# A nanobody against a DUF4440 protein

The surface covered by this nanobody, on a DUF4440 domain-containing protein from Pseudomonas cremoricolorata, comprised several strands, their adjoining loops and one side of a helix. It mixed acidic and basic side chains with hydrophobic ones and exposed backbone.

Target: MDTDIKRQLLNLERELLQPQTRRDPRKLDQLLADTFIEFTASGSTCNKPQAINALHSETPNERILENFHLQVLTPDVAVATYRCVQRDEHGAMVTSLRSSVWRLGVVGWQMVFHQGTRVDR

Starting nanobody: QVQLQESGGGLVQAGGSLRLSCKASGILVSEHRMTWYRQAPGKERELVALITDVGDTRTVDSVKGRFTISRDNVQNTVYLEMNNLKPEDTAVYYCNAKDLNTLEEYWGQGTQVTVSS

In silico complex, binder last:
């Protein structure tokens, strides 16, 4: 596995978890592909405009990334998987499993797909 | 066999500083979620700070700005730097390691921190 690509995509995933990035449409436009699709942990589907709109009104939450793995499928396509830990409405830590597909284009790496799966206790 | 050994506790005056260490064997701290918990007499054990395998950290609000978690992968050791200590920080501090694939947890025996007024 290419260590440089893994470091790059880990940093991009970390950036997408930051509240300042999540509420910044210009940053999201750079990081999400125009064809972006998300299957949310709650079972809905979002495209890029819907994701940007949802993140604009999102209540800020501190998100922690752990157990990051990357599979490079081609020099310009990779699959990332990780655990995301955040707080629920009561302050308890809750975990979701995340998967992302990234593609390298002319503007750099962009996320083309994301899926969250809630981990029940 | 996995072992976690805490050290660095003791008696300190309010406003003082301590650094706790958690030396691990049988696991790599770089591959686990490492967490400091504390338990005061008559209280429930509570999370203080954690560091993930990729280096993300979280610190609870009551100690944010005063405590810092870090690790040294070469020494296979996790640290809790505690500054501006207060009597309410008095507790037994425990090191915890969580395997992020199996979810198995390991615990140290704890180290006492006592903050006098």
């Amino acid at each position: 596995m290419d260590t440089d690509i893994k470091r790059q995509l880990l940093n991009l995933e970390r950036e997408l978890l930051q509240p300042q990035t999540r509420r910044d449409p210009r940053k999201l436009d750079q990081l999400l592909a125009d064809t972006f699709i998300e299957f949310t942990a709650s079972g809905s589907t979002c495209n890029k405009p819907q994701a940007i709109n949802a993140l604009h009104s999102e209540t800020p939450n501190e998100r922690i990334l752990e157990n990051f793995h990357l599979q490079v499928l081609t020099p310009d396509v990779a699959v990332a998987t990780y655990r995301c830990v955040q707080r629920d409405e009561h302050g308890a830590m809750v975990t979701s499993l995340r998967s992302s597909v990234w593609r390298l284009g002319v503007v750099g790496w962009q996320m083309v797909f994301h899926q969250g799966t809630r981990v029940d206790r | 066999q996995v072992q976690l050994q805490e050290s660095g506790g003791g008696l300190v005056q309010a406003g003082g500083s301590l650094r706790l260490s958690c030396k691990a064997s049988g696991i790599l701290v770089s591959e686990h979620r490492m967490t400091w918990y504390r338990q005061a007499p008559g209280k429930e054990r509570e999370l203080v700070a954690l560091i993930t395998d990729v280096g993300d950290t979280r610190t609870v609000d009551s100690v944010k700005g005063r405590f810092t978690i870090s690790r040294d992968n070469v020494q296979n050791t996790v640290y809790l730097e505690m500054n501006n200590l207060k009597p309410e920080d008095t507790a037994v501090y425990y090191c915890n390691a969580k395997d992020l694939n199996t979810l198995e947890e390991y615990w140290g025996q704890g180290t006492q921190v006592t903050v006098s007024s």

All structures and outcomes here were predicted by a model, and none was measured. Numbering is sequential along each chain, without an antibody scheme.

Initially, CDR2 lay along target residues E62 to N67, with CDR1 and CDR3 near E66, N67 and R83. Each variant carried one binder swap and was compared with the reference, the best design so far.

## V54A

Due to V54A in CDR2, the predicted interaction was severely undermined. Valine had rested against target L10 and L65 while its backbone hydrogen-bonded to R14. The alanine variant could not be placed reliably, suggesting that a methyl group was too small for this hydrophobic patch. The starting design remained the reference.

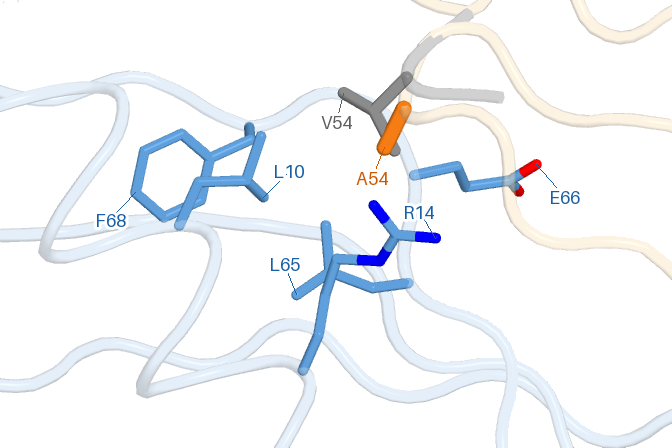
V54A near target L10, R14 and L65, with the old side chain gray, the new one orange and target residues blue. These views use one predicted model apiece and draw its polar contacts as dashes; some don't hold up in repeat predictions, and the text doesn't count them.

## R33S

Given R33S in CDR1, the model expected essentially unaltered binding. Arginine had formed a salt bridge with target E66 but lay near the like-charged R83. Serine hydrogen-bonded to E66 instead, and several contacts shifted elsewhere. Lost attraction and relieved repulsion may have cancelled. The swap was not kept.

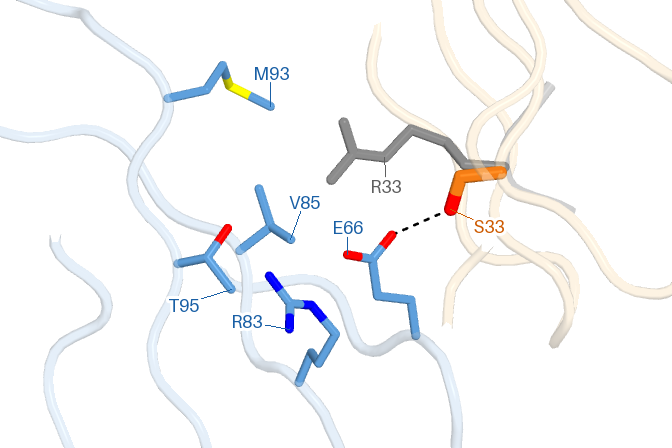
R33S near target E66 and R83.

## D53H

Against the target, the D53H form was predicted to perform far worse than the reference. This CDR2 aspartate had hydrogen-bonded to the backbone of target N67. Histidine left the binding geometry uncertain, perhaps because its ring could not fit the same site.

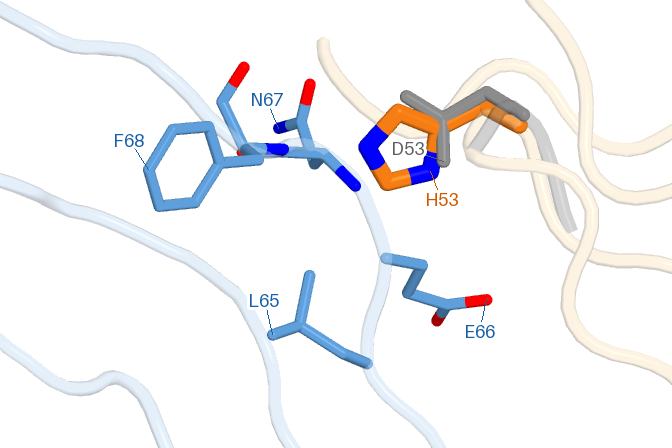
D53H laid onto the earlier design's pose, beside target E66, N67 and F68.

## G55S

When the binder took on G55S, its modelled engagement was preserved. Both residues only grazed target R14. Elsewhere, binder L47 left target M93 and binder R58 lost its salt bridge to E62, at no evident cost. Glycine was retained.

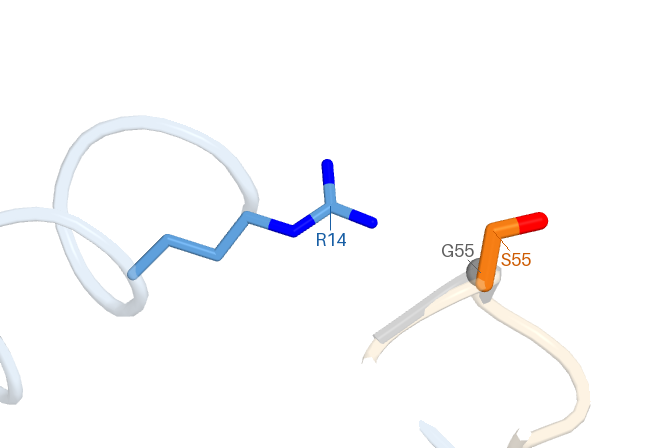
G55S beside target R14.

## T52N

In the computational screen, T52N was predicted to weaken binding. Like threonine, asparagine hydrogen-bonded to the backbone of target L65 and lay against E66. However, binder D56 lost its own bond to that backbone, and binder L47 lost contact with M93. The longer side chain may have disturbed the seating of CDR2.

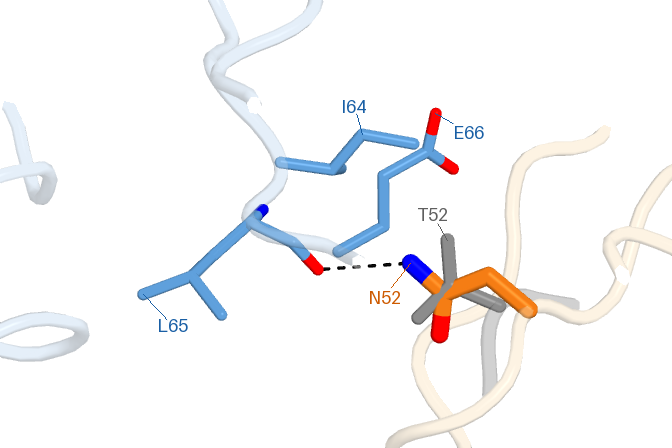
T52N beside target I64, L65 and E66.

## R58K

With R58K in CDR2, the computed interaction was largely undisturbed. Lysine kept the salt bridge to target E62, though not the bond to its backbone, and met I64 and M93 as binder L47 and L50 withdrew from M93. A positive charge still sat near target R87. The reference did not change.

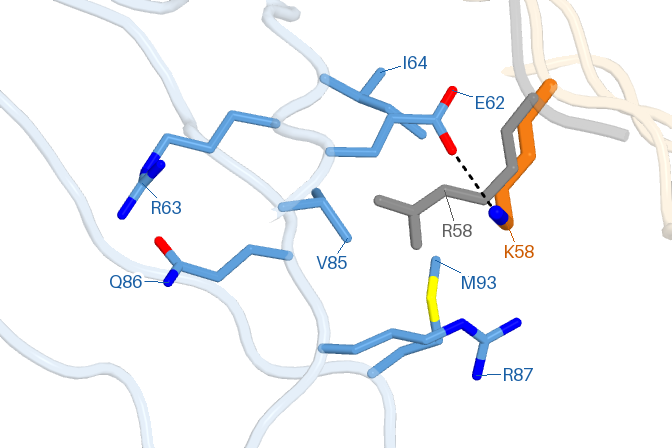
R58K among target E62, I64, R87 and M93.

## L100Y

Given L100Y in CDR3, the model expected similar binding. Tyrosine kept leucine's packing against target E66 and N67, reached R83 and hydrogen-bonded to E66. Bonds to N67 from its own backbone and from binder N101 disappeared, plausibly offsetting those gains. Leucine stayed.

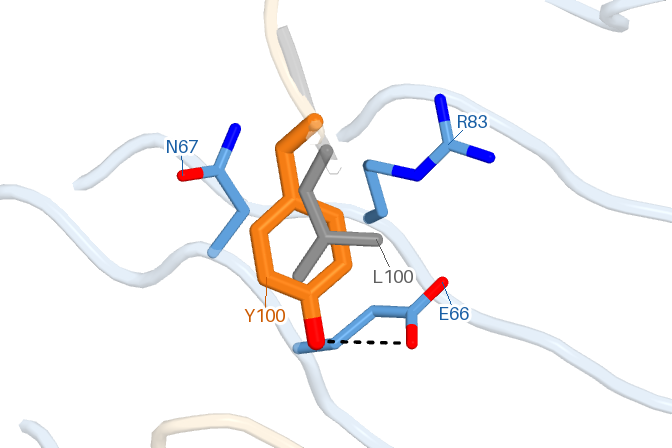
L100Y beside target E66, N67 and R83.

## L103T

The L103T form was predicted to perform on a par with the reference and was not adopted. This CDR3 leucine had only brushed target R83, and threonine made no lasting contact, so there was apparently little to lose. Binder framework residue K64 gained a salt bridge to target E62 without evident benefit.

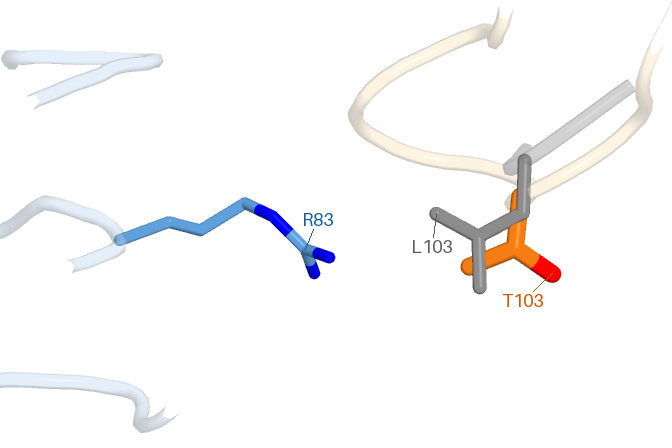
L103T near target R83.

## T52Y

When the binder took on T52Y, its predicted engagement was impaired. No dependable arrangement emerged to replace threonine's contacts with target L65 and E66. Together with T52N, this suggested that the position suited a compact side chain.

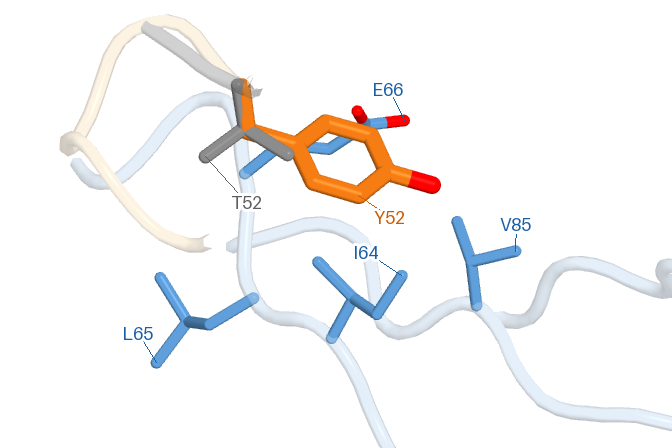
T52Y laid onto the earlier design's pose, near target I64, L65, E66 and V85.

## D56N

In the screen, D56N was predicted to weaken binding greatly. This CDR2 aspartate had formed a salt bridge with target R14, lain against I64 and hydrogen-bonded to the L65 backbone. With asparagine, similar in size but neutral, the model could not settle on a complex, which pointed to a need for the charge.

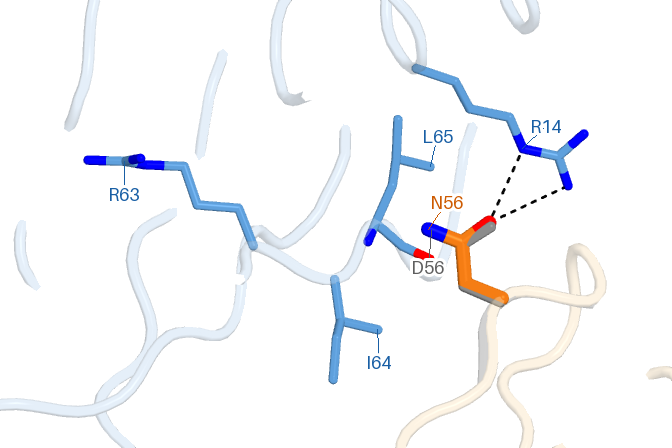
D56N near target R14, I64 and L65.

## D56H

Due to D56H, the modelled interaction was undermined, though less severely than with asparagine. Histidine likewise removed the carboxylate facing target R14 and left the binder's placement uncertain. The contacts did not explain the milder penalty.

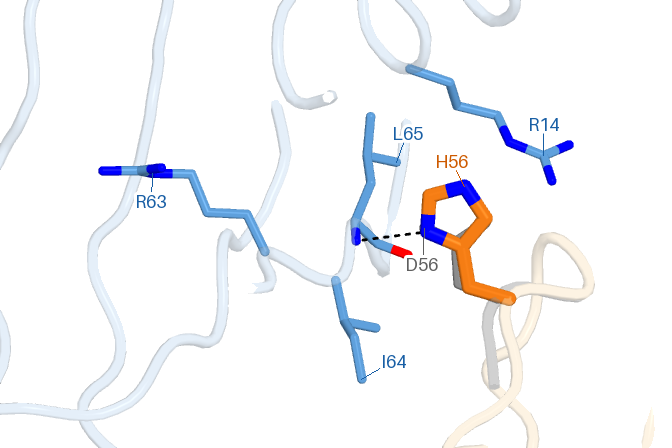
D56H near target R14, I64 and L65.

## K98L

Given K98L in CDR3, the model expected improved binding. Lysine had held a positive charge near target R83, whereas leucine merely skimmed R121. The backbone of binder L103 gained a hydrogen bond to R121, while binder R58 lost its salt bridge to E62. Since leucine touched so little, relief of repulsion was a likely cause, perhaps helped by the new bond. This variant became the reference.

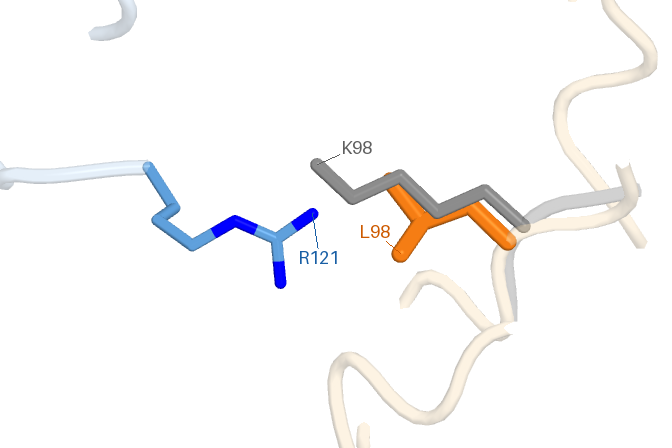
K98L near target R121.

## R58F

Against the target, the R58F form was predicted to perform far better than the reference. Arginine had by now been lying against target R87, a like charge. Phenylalanine nestled among E62, I64, R87 and M93, although binder L47 lost contact with M93. The ring probably both removed repulsion and covered a nonpolar surface that included the aliphatic stems of the charged residues. The new reference carried K98L and R58F.

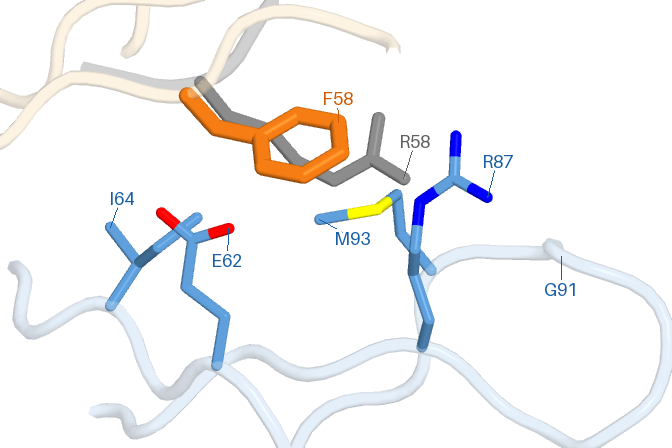
R58F among target E62, I64, R87 and M93.

## L98Y

When the binder took on L98Y, its expected engagement was sharply impaired. In the reference, leucine lightly touched target R83. Tyrosine found no stable partner, and binder N101 lost its hydrogen bond to N67. That bond had vanished harmlessly in other variants, so the contacts did not explain so large a drop. Leucine was retained.

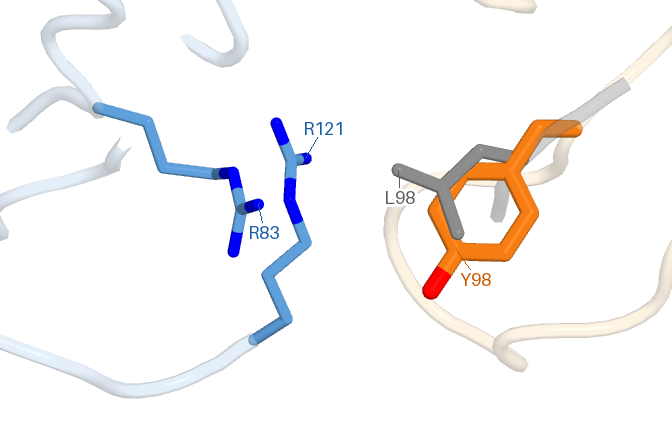
L98Y near target R83 and R121.

## D53N

In the screen, D53N was predicted to weaken binding markedly. Asparagine kept the hydrogen bond to the backbone of target N67 but no longer lay against E66, and binder V54 lost contact with L10. As with histidine, the result suggested that aspartate's charge or precise geometry helped seat the loop.

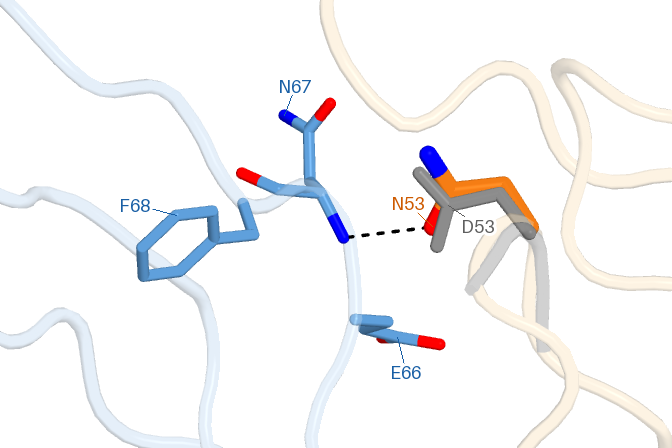
D53N beside target E66, N67 and F68.

## V54D

Due to V54D, the computed interaction was badly undermined, and no trustworthy complex emerged. A carboxylate was presumably ill suited to valine's place against target L10 and L65, even with R14 nearby. Alongside V54A, this argued for a need for nonpolar bulk.

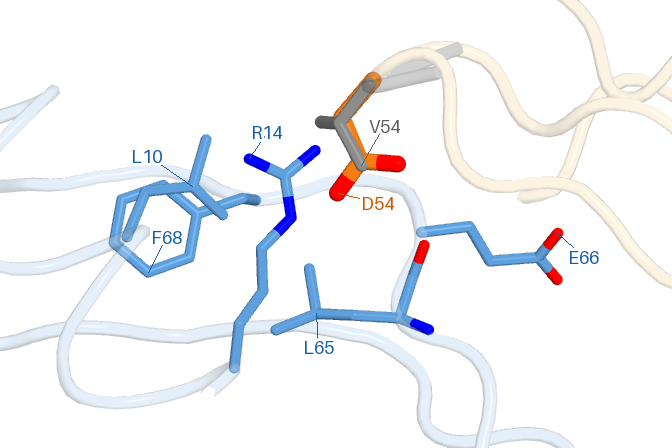
V54D laid onto the earlier design's pose, near target L10, R14 and L65.

## D56G

Given D56G, the model expected greatly diminished binding. Glycine made only glancing contact with target R14 and I64, losing both the salt bridge and the bond to the L65 backbone. Binder D53 also drew away from E66. Every replacement tried at position 56 thus supported a role for the carboxylate.

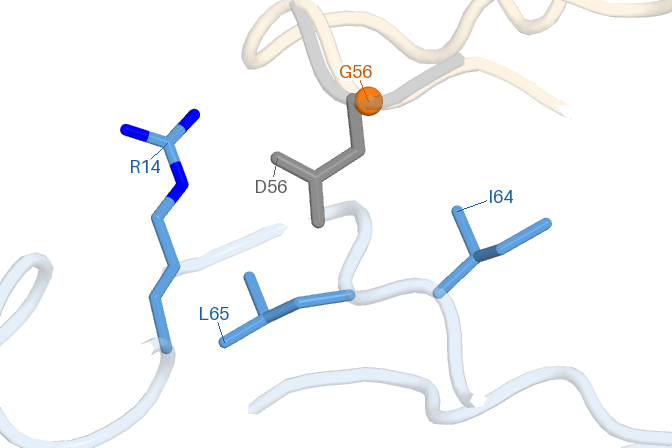
D56G near target R14, I64 and L65.

## The final design: K98L and R58F

The best design carried K98L and R58F and was predicted to bind far better than the start, with moderate confidence in its modelled interface.

Final nanobody: QVQLQESGGGLVQAGGSLRLSCKASGILVSEHRMTWYRQAPGKERELVALITDVGDTFTVDSVKGRFTISRDNVQNTVYLEMNNLKPEDTAVYYCNALDLNTLEEYWGQGTQVTVSS

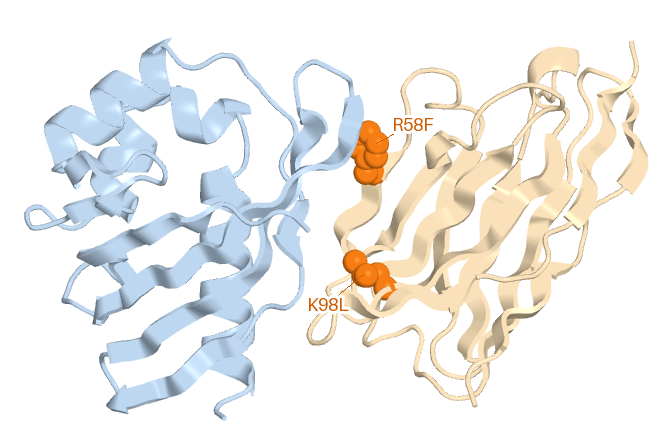
The whole final complex, with the target pale blue, the binder pale orange and the side chains changed by K98L and R58F as orange spheres.

## What this target wanted from a binder

The predictions favored an interface carried by CDR2. They preferred a compact threonine at binder position 52 and aspartate at 53, bonded to the target backbone at L65 and N67. They also called for valine's nonpolar bulk at 54, against target L10 and L65, and aspartate at 56, paired with R14. Larger residues at 52, a smaller or charged one at 54, and loss of either aspartate were all disfavored, even when the replacement was asparagine.

The predicted gains came where the binder's positive charges had faced target arginines. Position 58 favored an aromatic ring among target E62, I64, R87 and M93, while position 98, near R83, favored leucine over both lysine and tyrosine. Removing such a charge brought no gain at binder position 33, where it also paired with target E66, and the swaps at 55, 100 and 103 made little difference. Overall, the predictions favored keeping the CDR2 anchors intact and avoiding positive charge at 58 and 98.